# Shaping a minibinder against YjbR

Our target was the YjbR protein from Clostridia, or possibly one domain of it. The site lay mostly on helices and mixed oily side chains with acidic ones.

Target sequence: MKTEDIKAYCQSKNRAYEDHPFGDIPVCYKLNGKIFAQIYPLEEDRKITLKCSRDAGDFYRQVYPGIVVRGYHCPPVQQPFWNTVYHDRLPDEELLNMIDHAYEQVLHSFSRKVQKELETEPSETEEEECSDLEKKKRKKN

Starting binder, 63 residues: QSVFEKILEKFEEILKGKNSPEYKKRLKALASEVARAARKGEISIKSAFKLYKAVSKELREAN

Modelled complex:
Amino acid sequence: MKTEDIKAYCQSKNRAYEDHPFGDIPVCYKLNGKIFAQIYPLEEDRKITLKCSRDAGDFYRQVYPGIVVRGYHCPPVQQPFWNTVYHDRLPDEELLNMIDHAYEQVLHSFSRKVQKELETEPSETEEEECSDLEKKKRKKN
Amino acid sequence: QSVFEKILEKFEEILKGKNSPEYKKRLKALASEVARAARKGEISIKSAFKLYKAVSKELREAN
């Protein structure tokens, strides 16, 4: 799966947004301030680092040895909850499933109240956000 | 009988022996068996992940 396709998929997640907290690389995708994906678009070393549950992390590393590894860019205590994925050697469907999982892990890390707010349609309570208003305006037109 | 169904039966049998001194060891072995079956393509990744989560949950609760 090409880098631009991966970015588009991350961007398609409800209320997901791109950010660059570490400079040009990695390209990060966040939900409500928390990172769920970190894209490394390096030509000779393309990879994505994804949030996961401990169980998902352990599982995928056993199923895809050498393709899915522990996150290498974070402290050891955090590494069980991040997988680095060499996605060029992975079926595209599996990559998309791992991105979905990463998004859900971050979503469910918030309080139940915040989860409901994030999952609610961007309507009355979100008219103050310019990008949401712009999207709603385009769909009507 | 599918590999998925054989693993489910092993899991149910292990659960019957929660008080066994080998309970945790058997759960760990089953979790590894699930991952190997997925790697070999004997069960779908989706089904294997569901099994893996269930076995891992029991392993965490086994204290």
């Amino acid at each position: 799966m090409k880098t631009e396709d991966i970015k588009a998929y991350c961007q398609s997640k409800n209320r997901a947004y791109e950010d660059h907290p570490f400079g040009d690389i990695p390209v990060c995708y966040k939900l409500n301030g928390k990172i769920f994906a970190q894209i490394y678009p390096l030509e000779e070393d393309r990879k994505i680092t994804l949030k996961c549950s401990r169980d998902a992390g352990d599982f995928y590393r056993q199923v895809y040895p050498g393709i899915v590894v522990r996150g290498y860019h974070c402290p050891p205590v955090q590494q069980p909850f991040w997988n680095t994925v060499y996605h060029d050697r992975l079926p595209d469907e599996e990559l998309l499933n791992m991105i979905d999982h990463a998004y859900e892990q971050v979503l469910h890390s918030f309080s139940r109240k915040v989860q409901k707010e994030l999952e609610t349609e961007p309507s009355e309570t979100e008219e103050e956000e310019c990008s949401d208003l712009e999207k709603k305006k385009r769909k009507k037109n | 009988q599918s590999v998925f169904e054989k693993i489910l039966e092993k899991f149910e049998e292990i659960l019957k022996g929660k008080n066994s001194p080998e309970y945790k060891k058997r759960l760990k072995a089953l979790a590894s068996e699930v991952a190997r079956a997925a790697r070999k393509g004997e069960i779908s990744i989706k089904s294997a992940f569901k099994l893996y989560k269930a076995v891992s949950k029991e392993l965490r609760e086994a204290n």

Every structure here was modelled, so each effect on binding is a prediction and was never measured.

At the outset, the binder's second helix laid Ala35, Ala38 and Arg39 along the target's Phe59, Gln62, Val63 and Pro65. From its third helix, Ile45, Ala48, Phe49 and Tyr52 surrounded that same Phe59, while Arg60 formed a salt bridge with the target's Asp55. All swaps were made in the binder, each set on the best design so far.

## 1. Binder positions 32, 38 and 52

With glutamine in place of Ser32, isoleucine in place of Ala38 and leucine in place of Tyr52, the first mutant was predicted to bind far more loosely. It found no reliable pose. Tyr52 had lain against the target's Asp55, Asp58 and Phe59 and hydrogen-bonded to Gln62. Losing that ring, or crowding the small alanine's spot, may have been responsible.

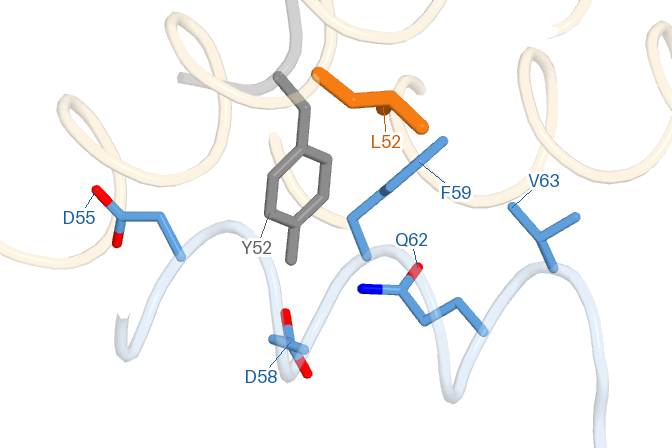
Leucine in place of Tyr52 near the target's Asp55, Phe59 and Gln62, with the old side chain gray, the new one orange and target residues blue. Throughout, dashed lines are the polar contacts of just the one model drawn; the text counts only contacts that most of the models share.

## 2. Binder positions 50, 52 and 60

For glutamate in place of Lys50, phenylalanine in place of Tyr52 and lysine in place of Arg60, the predicted verdict was sharply reduced binding. Phe52 kept the ring's packing but lacked the hydroxyl that had bonded to the target's Gln62. Lys60 kept the salt bridge, position 50 made no lasting contact, and binder Ala38 left the target's Phe59. These modest changes hardly explained so large a drop.

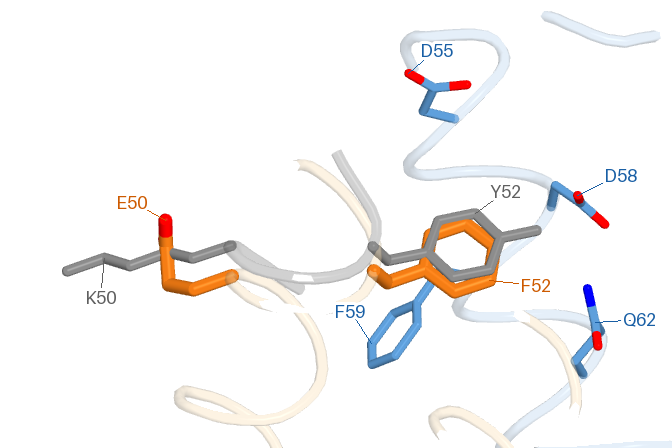
Phenylalanine in place of Tyr52 and glutamate in place of Lys50, with the target's Asp55, Phe59 and Gln62.

## 3. Binder positions 49, 52 and 53

With histidine in place of Phe49, valine in place of Tyr52 and asparagine in place of Lys53, modelled engagement waned severely. No trustworthy complex emerged. Both original rings had rested on the target's Phe59, and a polar histidine and a short valine probably covered it poorly.

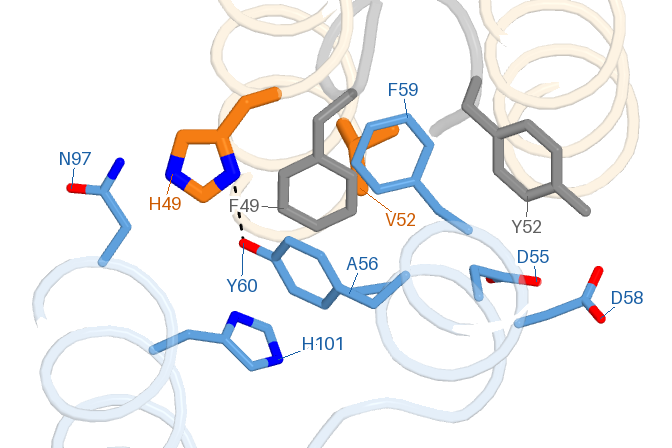
Histidine in place of Phe49 and valine in place of Tyr52, near the target's Ala56 and Phe59.

## 4. Binder positions 48, 49 and 56

Next came valine in place of Ala48, leucine in place of Phe49 and valine in place of Ser56, and predicted binding deteriorated greatly. The pose was again uncertain. Ala48 had sat directly against the target's Phe59, where a branched side chain might not fit, though no swap could be singled out.

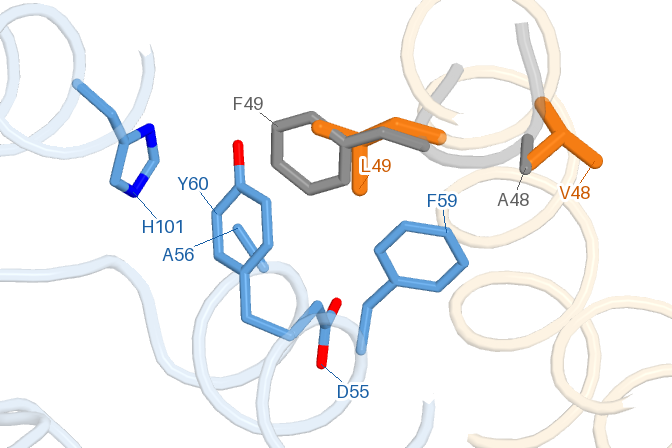
Leucine in place of Phe49 and valine in place of Ala48, near the target's Ala56 and Phe59.

## 5. Binder positions 52, 56 and 59

For phenylalanine in place of Tyr52, asparagine in place of Ser56 and valine in place of Leu59, the computed outcome was positive for binding. Where the serine had only grazed the target's Asp55, Asn56 hydrogen-bonded to it, and binder Phe49 now reached it too. Phe52 kept its packing, and Val59 stayed off the interface. The hydrogen bond to the target's Gln62 thus appeared dispensable. All three swaps were carried forward.

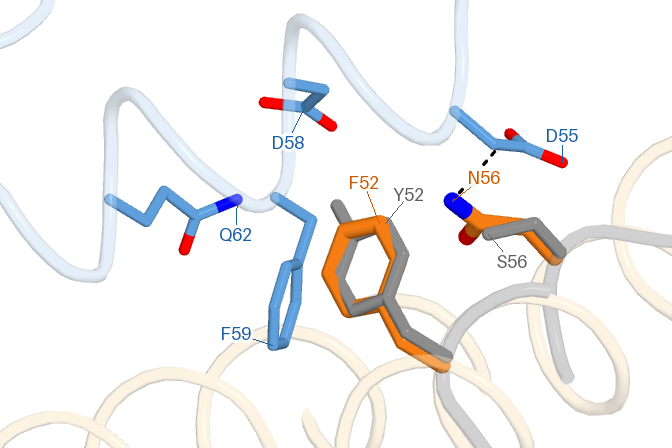
Phenylalanine in place of Tyr52 and asparagine in place of Ser56, with the target's Asp55 and Gln62.

## 6. Binder positions 22, 49 and 52

With lysine in place of Glu22, arginine in place of Phe49 and tyrosine in place of Phe52, the mutant was expected to bind much more loosely. Arg49 hydrogen-bonded to the target's Tyr60 but gave up Asp55 and Ala56. Tyr52 bonded to the target's Asp58 and Gln62, Asn56 lost its bond, and position 22 stayed out of contact. New polar links seemingly could not repay putting a charge on an oily patch.

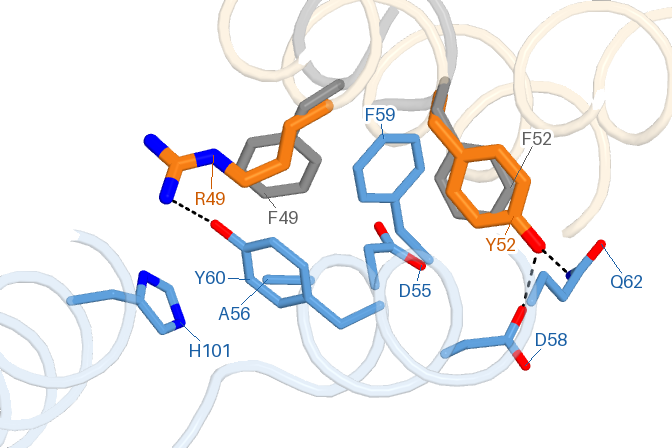
Arginine in place of Phe49 and tyrosine in place of Phe52, with the target's Asp58, Phe59, Tyr60 and Gln62.

## 7. Binder positions 45, 49 and 52

The modelled verdict on lysine in place of Ile45, valine in place of Phe49 and tyrosine in place of Phe52 was greatly reduced binding. The binder could not be placed with confidence. Ile45 and Phe49 had both covered the target's Phe59, so charging one position and shrinking the other plausibly undid that cover.

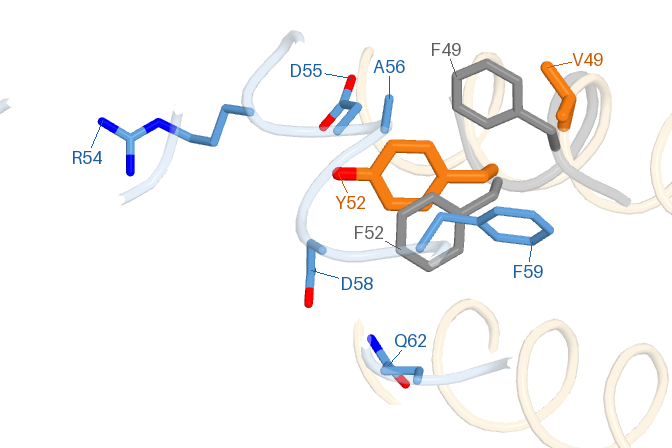
Valine in place of Phe49 and tyrosine in place of Phe52, laid onto the earlier pose near the target's Asp55 and Phe59.

## 8. Binder positions 46, 49 and 53

With proline in place of Lys46, leucine in place of Phe49 and leucine in place of Lys53, predicted engagement intensified. Leu53 settled against the target's Asp55 and Ala56, where lysine had scarcely brushed the aspartate. Leu49 left Asp55 but held the target's Ala56 and Phe59, so the fourth mutant's leucine had not been ruinous in itself. Asn56 traded its hydrogen bond for packing, and Pro46 made no steady contact. Broader nonpolar cover may have helped, and this became the best design so far.

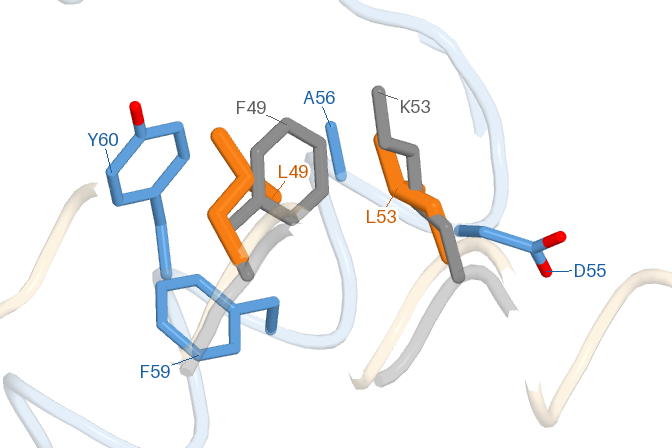
Leucines in place of Phe49 and Lys53, with the target's Asp55, Ala56 and Phe59.

## 9. Binder positions 45, 48 and 56

With valine in place of Ile45, glycine in place of Ala48 and methionine in place of Asn56, computed binding improved. Val45 added the target's Tyr64 to its contacts with Phe59 and Glu94, and Leu49 gained the target's Tyr60. Gly48 only skimmed Phe59, Met56 packed on Asp55 as asparagine had, and Phe52 left the target's Asp58. Trimming two side chains perhaps let the helix nestle against the aromatic rings. All three swaps were kept.

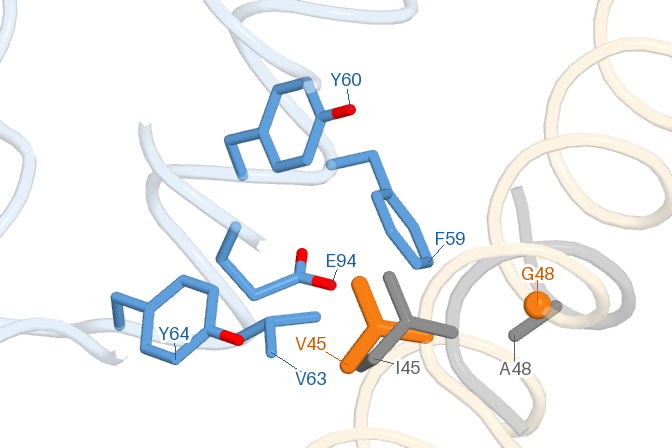
Valine in place of Ile45 and glycine in place of Ala48, with the target's Phe59, Tyr64 and Glu94.

## 10. Binder positions 38, 45 and 49

For leucine in place of Ala38 and methionines in place of Val45 and Leu49, the computed outcome was strongly negative. Leu38 added the target's Val63, Met45 kept valine's partners, and hydrogen bonds to the target's Gln62 appeared. But Met49 lost the target's Ala56, and Phe52 slid from Asp55 to Asp58. Extra bulk may have pushed the binder off its seat.

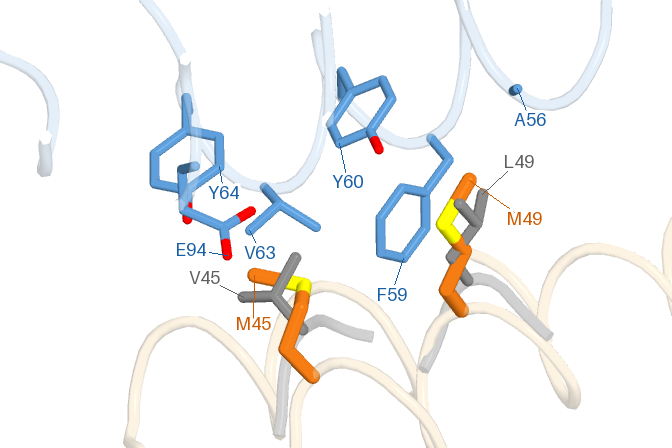
Methionines in place of Val45 and Leu49, with the target's Ala56, Phe59 and Tyr64.

## 11. Binder positions 35, 39 and 52

With histidine in place of Ala35, isoleucine in place of Arg39 and glutamate in place of Phe52, the mutant was predicted to bind far more weakly. His35 reached the target's Phe59, but Ala38 left it, and Ile39 lost the target's Pro65. Glu52 replaced a ring with a negative charge beside the target's Asp58, a likely source of repulsion.

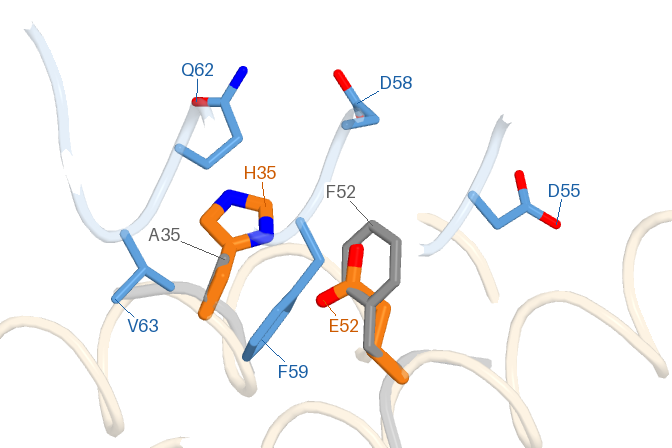
Histidine in place of Ala35 and glutamate in place of Phe52, with the target's Asp58, Phe59 and Gln62.

## 12. Binder positions 35, 45 and 52

For isoleucine in place of Ala35, glutamine in place of Val45 and asparagine in place of Phe52, the predicted verdict was reduced binding. Ile35 added the target's Phe59 and Val63, and Gln45 hydrogen-bonded to its Tyr64 and Glu94. Yet Gln45 abandoned Phe59, and Asn52 lost the target's Asp55. Polar groups must shed water to bind, which may have cancelled the gains.

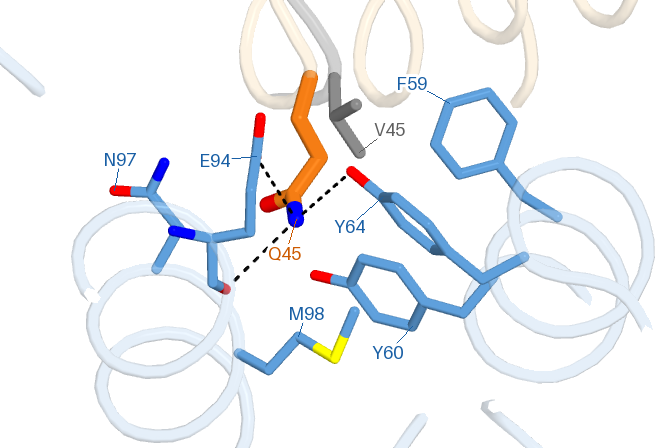
Glutamine in place of Val45, with the old binder laid onto the new pose, near the target's Phe59, Tyr64 and Glu94.

## 13. Binder positions 48, 52 and 60

With asparagine in place of Gly48, leucine in place of Phe52 and histidine in place of Arg60, modelled engagement waned steeply. No dependable pose remained. The swaps filled the glycine's space, removed the ring from the target's Phe59 and took away the arginine paired with its Asp55. Any of these could have mattered.

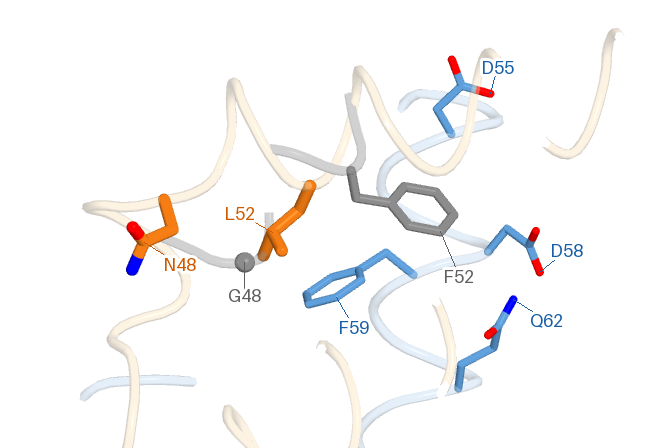
Leucine in place of Phe52 and asparagine in place of Gly48, near the target's Asp55 and Phe59.

## 14. Binder positions 49, 53 and 56

With lysine in place of Leu49, phenylalanine in place of Leu53 and glutamate in place of Met56, expected binding deteriorated badly. Phe53 kept leucine's contacts. Lys49, like arginine earlier, bonded to the target's Tyr60 and lost Ala56, while Val45 slipped off the target's Tyr64 and Glu94. Glu56 sat near the target's Asp55 and Asp58, which probably repelled it.

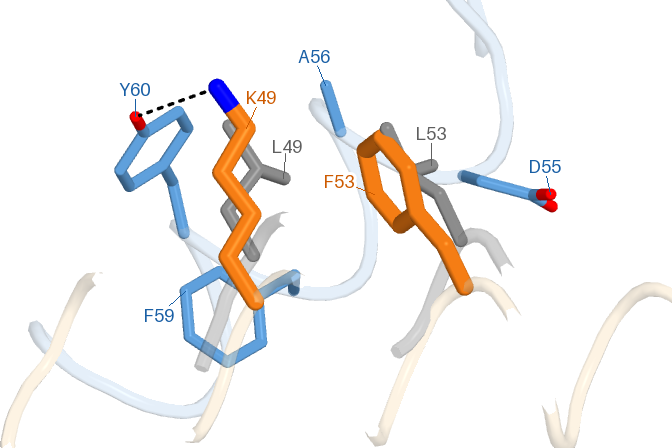
Lysine in place of Leu49 and phenylalanine in place of Leu53, with the target's Asp55, Ala56 and Tyr60.

## 15. Binder positions 39, 48 and 49

For lysine in place of Arg39 and serines in place of Gly48 and Leu49, the computed outcome was heavily negative. The pose shifted. Lys39 left the target's Val63 and Pro65 for Gln62, and Ser49 traded leucine's packing for a hydrogen bond to the target's Glu94. Ser48 barely met the target's Phe59, and Ala38 and Val45 both lost it, suggesting that the oily core had come apart.

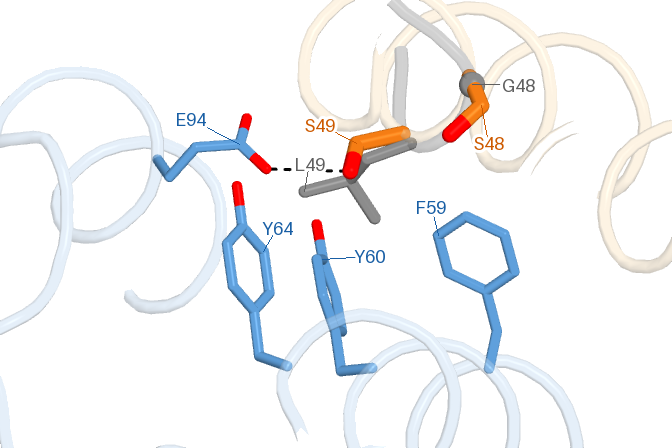
Serines in place of Leu49 and Gly48, with the old binder laid onto the new pose, near the target's Phe59 and Glu94.

## 16. Binder positions 32, 34 and 53

With tyrosine in place of Ser32, proline in place of Val34 and alanine in place of Leu53, the mutant was predicted to bind more loosely. The first two positions remained marginal contacts, though proline can distort a helix. Ala53 lost leucine's packing on the target's Asp55 and Ala56, and both Ala38 and Val45 came off its Phe59.

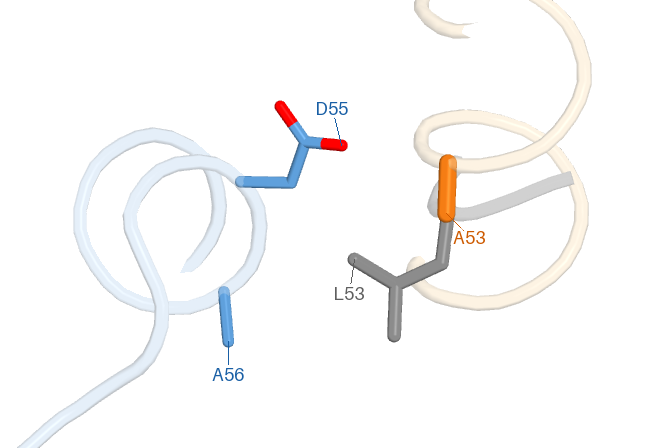
Alanine in place of Leu53, with the target's Asp55 and Ala56.

## 17. Binder positions 32, 52 and 53

The modelled verdict on valine in place of Ser32, tyrosine in place of Phe52 and methionine in place of Leu53 was essentially unchanged binding. Val32 stayed peripheral, Met53 matched leucine's contacts, and Tyr52 kept the ring's packing while restoring the bond to the target's Gln62. Either ring apparently served. These swaps were not carried forward.

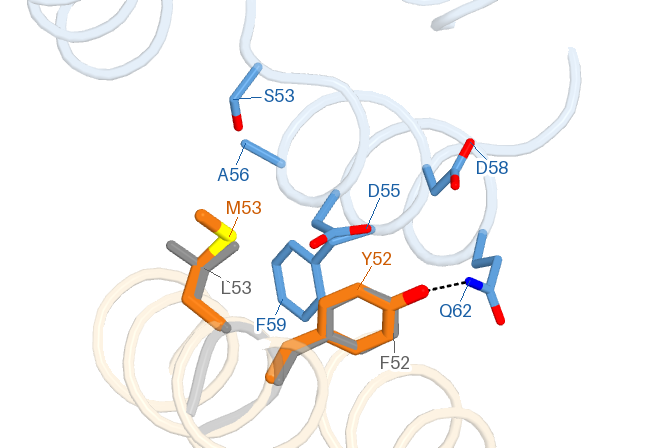
Tyrosine in place of Phe52 and methionine in place of Leu53, with the target's Asp55, Ala56, Phe59 and Gln62.

## 18. Binder positions 38, 52 and 60

With lysine in place of Ala38, valine in place of Phe52 and lysine in place of Arg60, predicted engagement fell drastically. The model offered no convincing arrangement. Ala38 and Phe52 had both touched the target's Phe59, and a long charged chain and a short branched one were probably poor substitutes.

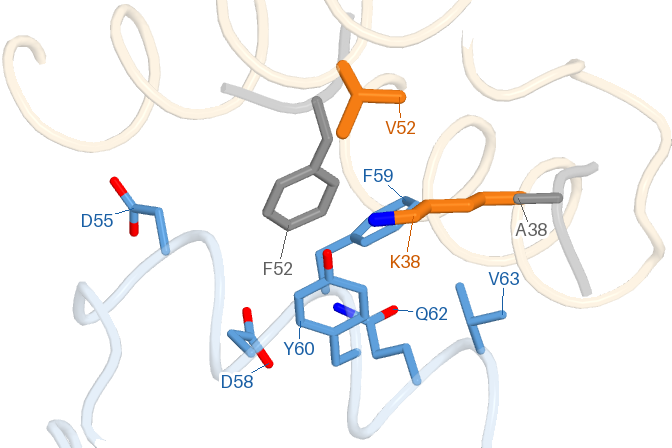
Lysine in place of Ala38 and valine in place of Phe52, laid onto the earlier pose near the target's Phe59 and Val63.

## 19. Binder positions 49, 52 and 60

With isoleucine in place of Leu49, alanine in place of Phe52 and tyrosine in place of Arg60, computed binding deteriorated. Ile49 kept leucine's partners, but Ala52 lost the target's Asp55, and binder Tyr60 replaced the salt bridge there with a hydrogen bond and packing. Ala38 and Val45 also left the target's Phe59, so thinner cover of that ring may have contributed.

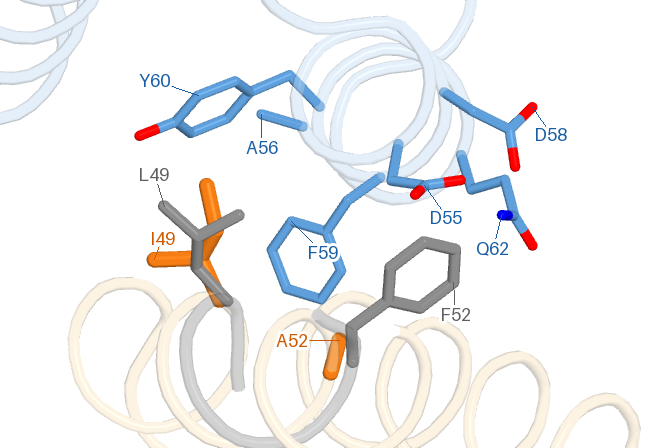
Isoleucine in place of Leu49 and alanine in place of Phe52, with the target's Asp55, Ala56 and Phe59.

## What the predictions favored

The best design overall was the ninth mutant, which also carried the swaps of the fifth and eighth. It had a confidently modelled interface and was predicted to bind far better than the starting binder.

Final sequence: QSVFEKILEKFEEILKGKNSPEYKKRLKALASEVARAARKGEISVPSGLKLFLAVMKEVREAN

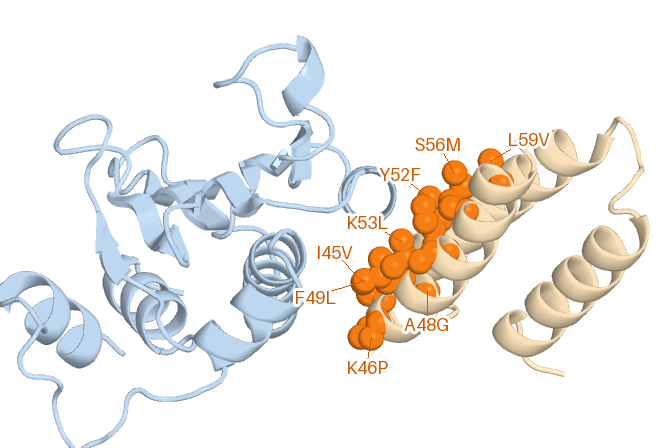
The whole final complex, with the target pale blue, the binder pale orange and side chains that differ from the start as orange spheres.

Because swaps always came in threes, every preference was an inference. The predictions favored a snug nonpolar collar around the target's Phe59: an aromatic ring at binder position 52, leucine at 49, valine at 45, and very small residues at 38 and 48. Alongside it, binder Ala35 and Arg39 covered the target's Gln62, Val63 and Pro65.

Around the target's Asp55 and Ala56, they favored leucine or methionine at binder position 53, an uncharged side chain such as methionine at 56, and arginine at 60, whose salt bridge persisted despite the target's nearby Arg54.

They disfavored bulk at binder positions 35, 38 and 48, polar or charged groups at 45 and 49, losing the ring at 52, and acids facing the target's aspartates. Extra hydrogen bonds did not rescue mutants whose nonpolar packing had been disturbed.